The binder covers the face of a β-sheet in the target, an ACT domain-containing protein from unclassified Candidatus Melainabacteria. Aromatic and aliphatic side chains line this surface, with charged residues and a loop at its edges. The binder is a helical miniprotein of 69 residues.

Target sequence: MNESKNYFAVFVLGTDSPGIVADISKALFELGANINDSSHTIIGNQFAMLLLISTEPVYNTETIQNAFQIVTQKRGLTVYTHQLRHEDVYRKSSEPGQLCVIHLYGADKPGIVYQVTSLLAKNSVNITDLSTRRFGSESKPIYIMYLEAEVPNNIDTRKLGSDLNKLALSLNVEIKYELEEVASL

Starting binder: QTLLEELLKKLKELKEELESKGPENIEEMKDKFFEIIIELFKGPDFDELFEDPEFSEEFVEVFELLKNQ

Structure prediction before any mutation:
Amino acid sequence: MNESKNYFAVFVLGTDSPGIVADISKALFELGANINDSSHTIIGNQFAMLLLISTEPVYNTETIQNAFQIVTQKRGLTVYTHQLRHEDVYRKSSEPGQLCVIHLYGADKPGIVYQVTSLLAKNSVNITDLSTRRFGSESKPIYIMYLEAEVPNNIDTRKLGSDLNKLALSLNVEIKYELEEVASL
Amino acid sequence: QTLLEELLKKLKELKEELESKGPENIEEMKDKFFEIIIELFKGPDFDELFEDPEFSEEFVEVFELLKNQ
Repeated sequence: MNESKNYFAVFVLGTDSPGIVADISKALFELGANINDSSHTIIGNQFAMLLLISTEPVYNTETIQNAFQIVTQKRGLTVYTHQLRHEDVYRKSSEPGQLCVIHLYGADKPGIVYQVTSLLAKNSVNITDLSTRRFGSESKPIYIMYLEAEVPNNIDTRKLGSDLNKLALSLNVEIKYELEEVASL
Repeated sequence: QTLLEELLKKLKELKEELESKGPENIEEMKDKFFEIIIELFKGPDFDELFEDPEFSEEFVEVFELLKNQ
């Protein structure tokens, strides 16, 4: 493998406004950086973006931060940059497990995410996606959750399902879960 | 027909079913509600759906009907 590039993770945070992504990408384009991968989300009025970028070897984190200086001052953004070791750039190959998909709904209360994710962590279940929303009236707030995770092949999935059912009862929420083989396509 | 119109129709149908007869199959009705929730998370405009007052009201009403079973 030719390791002639430096790789960086870049985090961008701030209040959402039109043209943020264009300004971020312009800064990287003018630097000569390649955007290898990116994802962004808007929660409330807050923008968050994660980028994986690559550059020529001469560049360091200071160079990357300086390239963002104009856009961060213009838009009031916060930017964090971390150089990556090549072994940390992409996910290493791992044994396929079972895909676990969990949907939850119930009256909003403290600790739902904590207790669900703690149960999964105790079983070495790796969460790969988590989305939650709180809505409804202030007097009747409702919580919904979507969760994807990888279940190791050595886990007793029947017990995991039983523990999820017990947790649903104790939290007074409804949980629907499905365990599937990881897609081979 | 938009995703909002489609999901609102499903909510209203589920609400009518819950109101008009005792739920002999409460688990089936919970599954229908889960189907609506699943479709919400697939849509790119999730937050806009819940900003609609009629959708939010119908969603809460179905939740309360299911909870009281």

Binder helix 2 lies across target His103, Tyr105 and Tyr146, helix 3 meets Arg133 and Phe135, and helix 4 reaches Ile142. Throughout, residues numbered above 100 are the target's, and the rest are the binder's. All structures and changes in binding come from computation, not experiment. Each mutant is built on and compared with the working design, the best so far.

## Mutant 1

Phe63→Met ranks lower. The original ring rests on target Tyr105, Gly106, Ala107 and Ile142, while the mutant cannot be placed reliably. Glycine leaves the backbone exposed, which may suit a flat ring better than a flexible chain.

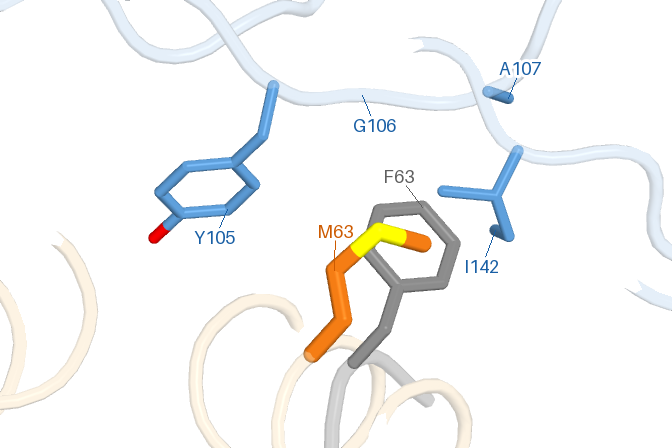
Phe63→Met near target Tyr105, Gly106, Ala107 and Ile142, with the old side chain gray, the new one orange and target residues blue. Dashes in these pictures mark polar contacts in a single prediction; some don't hold up in repeat predictions, and the text doesn't count them.

## Mutant 2

Val60→Asn, Phe63→Tyr and Glu64→Tyr leave the ranking about level. Tyr63 keeps most of the ring's packing and hydrogen-bonds to the target's Ala107 backbone. Asn60 still touches Ile142, and Tyr64 bonds to the Lys140 backbone. The extra bonds bring no clear benefit, and the starting design stays.

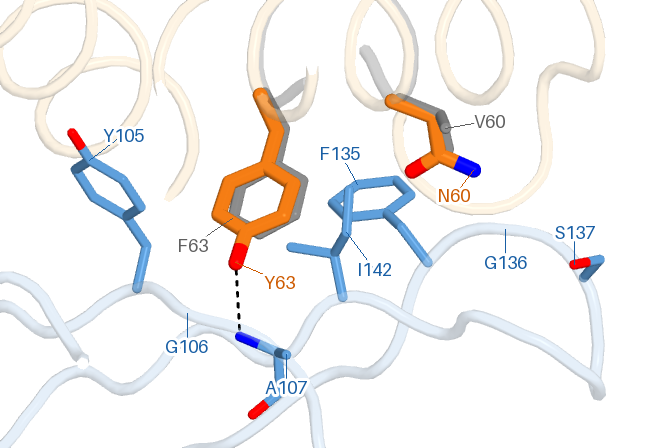
Phe63→Tyr and Val60→Asn with target Tyr105, Ala107 and Ile142.

## Mutant 3

Leu40→Met, Phe41→Leu and Phe63→Tyr make little predicted difference and are not kept. Tyr63 again bonds to Ala107, and Met40 reaches target Phe135. However, Leu41 retains only Ile144 from a broad patch, and binder Asp47 loses its salt bridge to Arg133, so these effects may cancel.

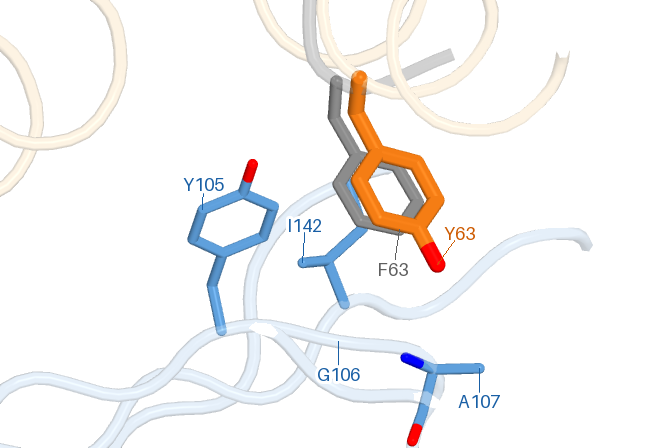
Phe63→Tyr beside target Tyr105, Gly106, Ala107 and Ile142.

## Mutant 4

Ile38→Thr, Val60→Glu and Phe63→Tyr give a predicted gain and become the working design. Thr38 replaces packing on target His103 with a hydrogen bond and touches Tyr146. Glu60 stays against Ile142, Tyr63 bonds to Ala107, and binder Asp31 gains a salt bridge to Lys176. Tyr63 also appears in both level mutants, so it cannot simply take the credit.

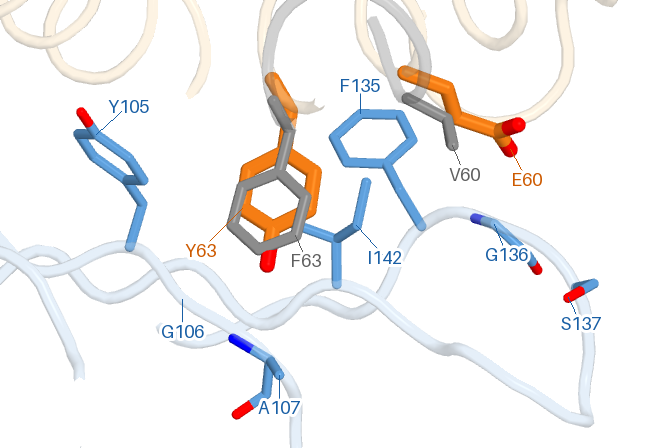
Phe63→Tyr and Val60→Glu near target Tyr105, Ala107 and Ile142.

## Mutant 5

With Phe34→Gln and Leu40→Pro, the design ranks lower. Phe34 spans target His103 to Tyr105 and Glu174 to Lys176, whereas Gln34 reaches only Tyr105 and Lys176. Pro40 makes no lasting contact and may distort helix 2, since proline lacks a backbone NH.

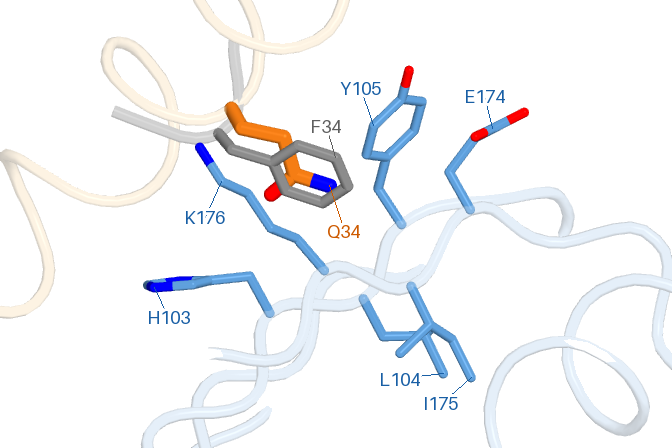
Phe34→Gln among target His103, Tyr105 and Lys176.

## Mutant 6

Phe34→Gln with Tyr63→Leu brings a large predicted loss. No dependable pose emerges, so the new contacts are unknown. Removing both rings that lie against target Tyr105 plausibly leaves too little to seat the binder.

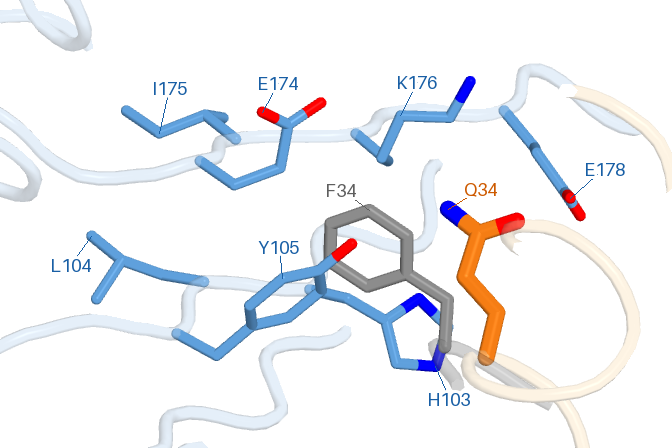
Phe34→Gln with target His103, Tyr105, Glu174 and Lys176.

## Mutant 7

Phe41→Tyr and Phe46→Leu lower the ranking. Tyr41 keeps target Ile144 and Tyr146 but leaves Ser131, Thr132, Arg133 and Met145, perhaps because its hydroxyl fits poorly. Leu46 only grazes Arg133, on which the larger Phe46 rests.

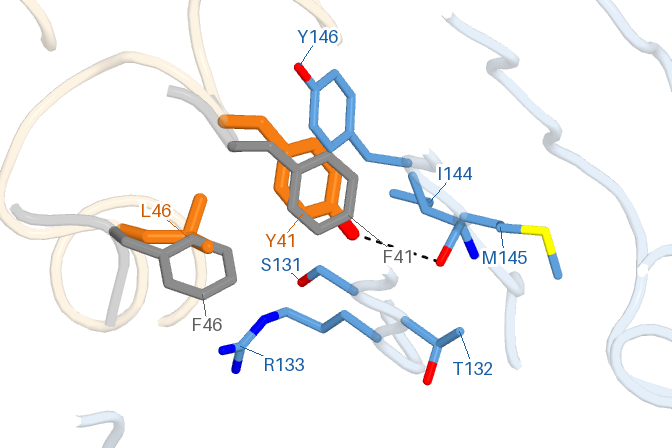
Phe41→Tyr and Phe46→Leu near target Arg133, Ile144 and Tyr146.

## Mutant 8

A predicted loss follows Phe34→Gly, Phe41→Leu and Leu66→Ile. Leu41 holds most of its patch, and position 66 remains marginal. Gly34 is the likeliest cause, since it gives up the ring's broad packing, barely reaches target His103 and tends to destabilize helices.

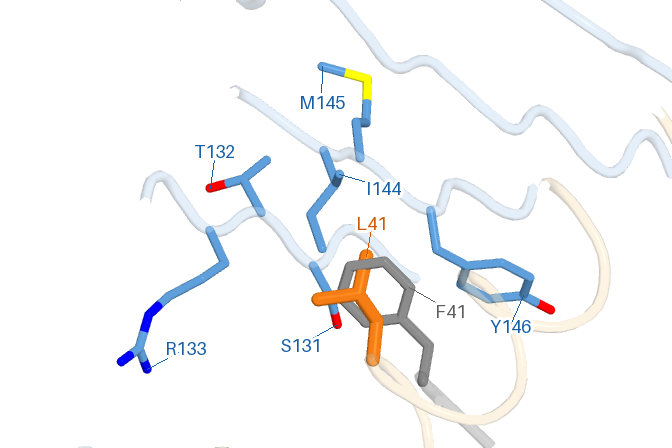
Phe41→Leu against target Ser131, Arg133, Ile144 and Tyr146.

## Mutant 9

Phe50→Gln and Ser56→Val rank higher, and both are carried forward. Gln50 gives up packing on target Arg133 and Ile144 but keeps Phe135 and hydrogen-bonds to the Gly136 backbone. Val56 adds nonpolar contact with Gly136, while binder Glu60 moves from Ile142 to bond with Ser137. A closer fit to this loop may explain the gain.

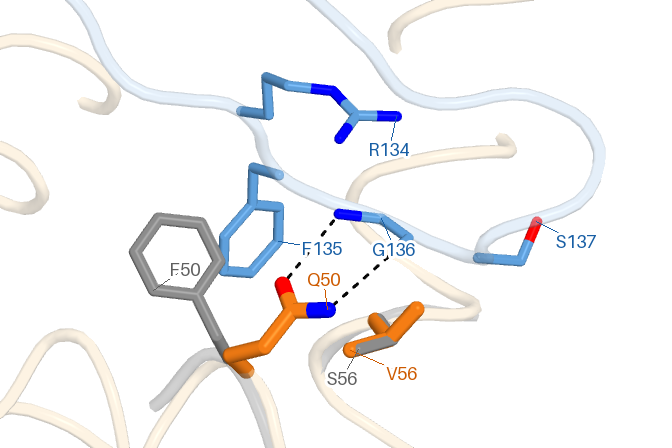
Phe50→Gln and Ser56→Val by target Phe135, Gly136 and Ser137, with the old binder overlaid on the new pose.

## Mutant 10

Phe33→Arg ranks far lower. Arg33 still lies on target Tyr105 and forms a salt bridge to Glu174, but binder Lys30 loses its own bridge there. The new charge seems merely to displace an existing partner, at the cost of an aromatic ring.

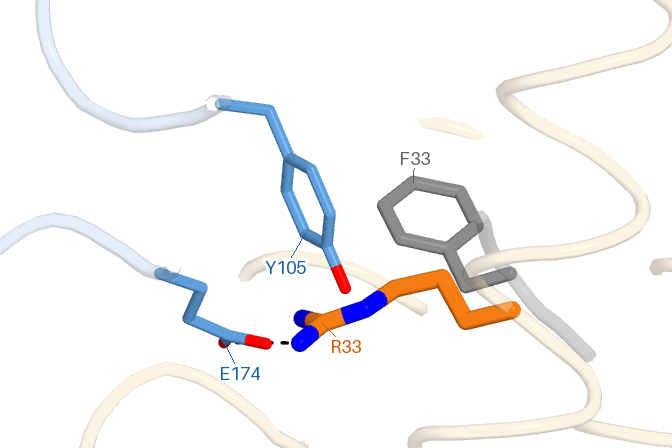
Phe33→Arg with target Tyr105 and Glu174.

## Mutant 11

Glu60→Asp and Tyr63→His produce a predicted loss. Asp60 preserves the hydrogen bonds to target Ser137. His63 keeps Tyr105 and Ile142 but loses Gly106 and the Ala107 bond, suggesting that the smaller ring falls short.

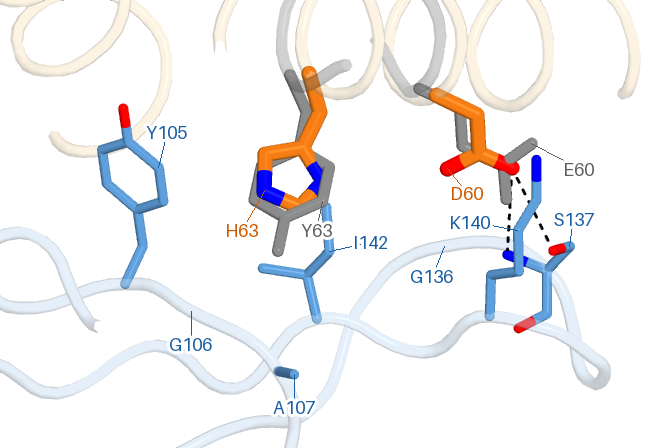
Glu60→Asp and Tyr63→His near target Tyr105, Ala107, Ser137 and Ile142.

## Mutant 12

Asp31→Trp, Leu40→Val and Gln50→Met drop the ranking sharply. Trp31 trades the salt bridge to target Lys176 for packing, Val40 no longer reaches Phe135, and Met50 loses the bond to Gly136. Any of these could contribute.

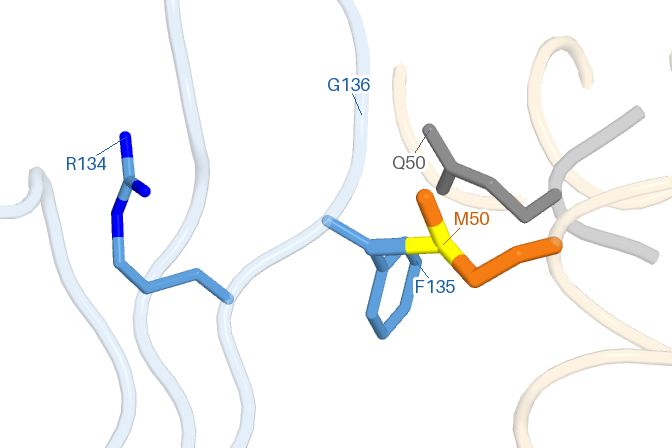
Gln50→Met beside target Arg134, Phe135 and Gly136.

## Mutant 13

Phe41→Leu alone yields a predicted gain and joins the working design. Leucine covers the same target patch as the ring, Ser131 to Arg133 and Ile144 to Tyr146. Binder Thr38 gains packing on Tyr146 and Leu40 on Ile144, so a smaller side chain may let helix 2 settle. In mutants 3 and 8, the accompanying substitutions or different background may have hidden this benefit.

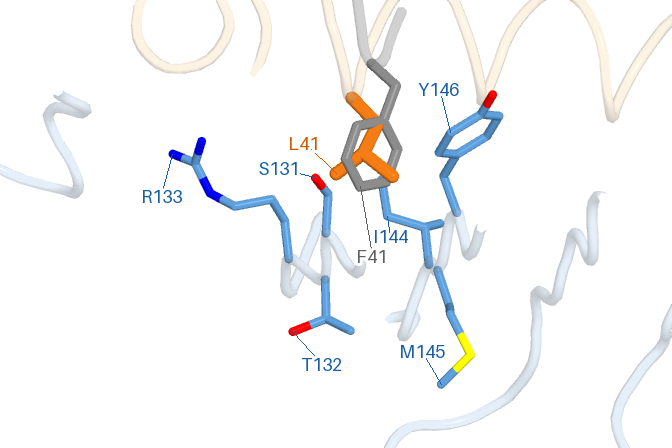
Phe41→Leu over target Ser131, Arg133, Ile144 and Tyr146.

## Mutant 14

Ile37→Ser and Asp45→Arg raise the ranking and are retained. Ser37 keeps target Ile144 but loses Tyr105, and loop position 45 has no persistent contact before or after. Binder Phe59 gains Ile144, while Leu40 leaves it and Asp47 loses its bridge to Arg133. These contacts do not readily explain the gain.

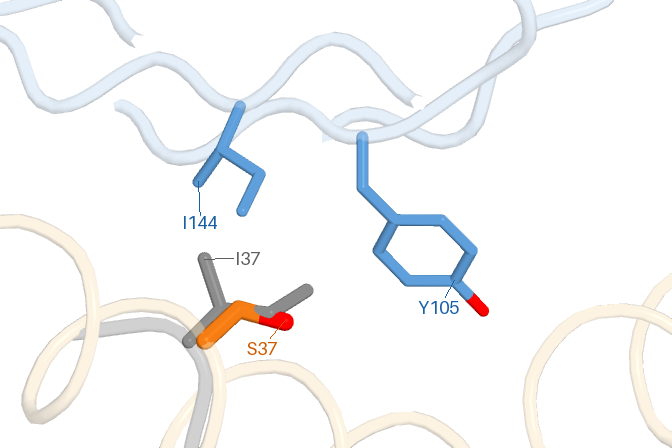
Ile37→Ser near target Tyr105 and Ile144.

## Mutant 15

For Phe34→Leu and Phe46→Ala, the result is a predicted loss. Leu34 misses target Leu104, Glu174 and Ile175, and Ala46 misses Phe135. The smaller side chains apparently cover too little, even though binder Asp47 regains its salt bridge.

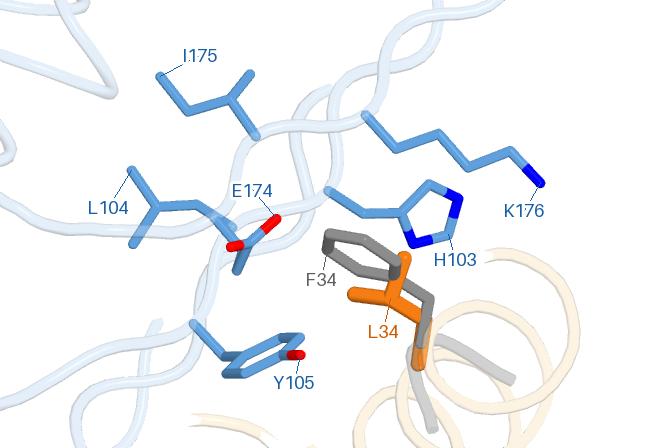
Phe34→Leu among target His103, Tyr105, Glu174 and Lys176.

## Mutant 16

Phe33→Trp ranks lower. Trp33 still rests on target Tyr105, but binder Lys30 and Phe34 lose packing on Glu174, and Phe34 also loses Ile175. As with arginine, a longer side chain here seems to disturb its neighbors.

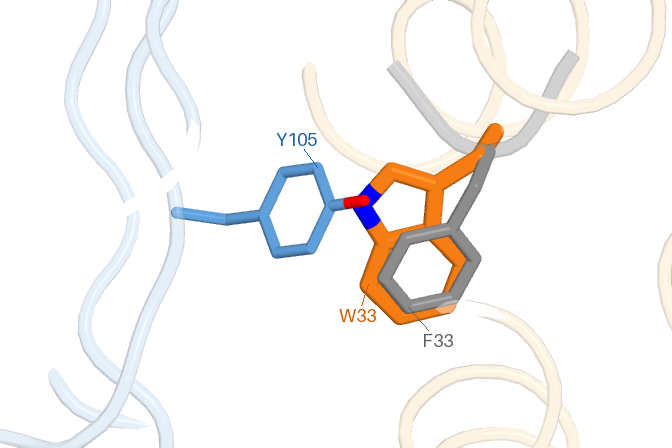
Phe33→Trp against target Tyr105.

## Mutant 17

Lys30→Glu, Leu41→Ile and Gln50→Met cause a large predicted loss. Glu30 hydrogen-bonds to target Tyr105 but replaces the salt bridge to Glu174 with a probably repulsive like charge. Ile41 loses Thr132, and Met50 again forfeits the Gly136 bond.

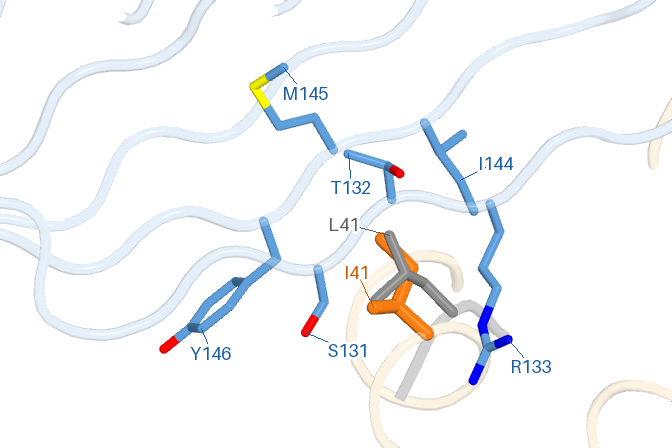
Leu41→Ile near target Ser131, Thr132, Arg133 and Ile144.

## The final design

Mutant 14 is the overall best, ranking far above the start with a confidently predicted interface. It carries Ile37→Ser, Ile38→Thr, Phe41→Leu, Asp45→Arg, Phe50→Gln, Ser56→Val, Val60→Glu and Phe63→Tyr.

Final binder: QTLLEELLKKLKELKEELESKGPENIEEMKDKFFEISTELLKGPRFDELQEDPEFVEEFEEVYELLKNQ

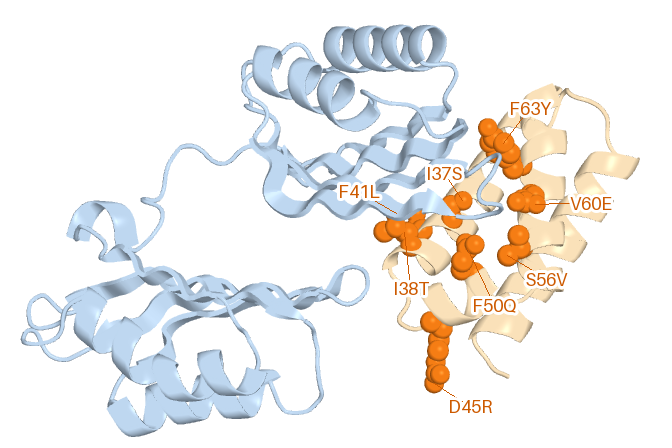
The final complex, with the target pale blue, the binder pale orange and side chains that differ from the start as orange spheres.

The predictions favor aromatic rings around target Tyr105: phenylalanine at binder positions 33 and 34, and tyrosine or phenylalanine at 63. Position 41 does best with leucine against the sheet, while binder Phe46, Val56 and Phe59 help cover target Phe135.

Around this core, the favored design pairs polar groups with specific partners: binder Lys30 with target Glu174, Asp31 with Lys176, Thr38 with His103, and Gln50, Glu60 and Tyr63 with the backbones of Gly136, Ser137 and Ala107. Most of these were tested only in combination, so their separate worth is uncertain.

The predictions argue against longer side chains at 33 and against replacing the six-membered ring at 63. With less certainty, they disfavor smaller residues at 34 and 46, proline at 40, tyrosine at 41, methionine at 50 and a negative charge facing target Glu174.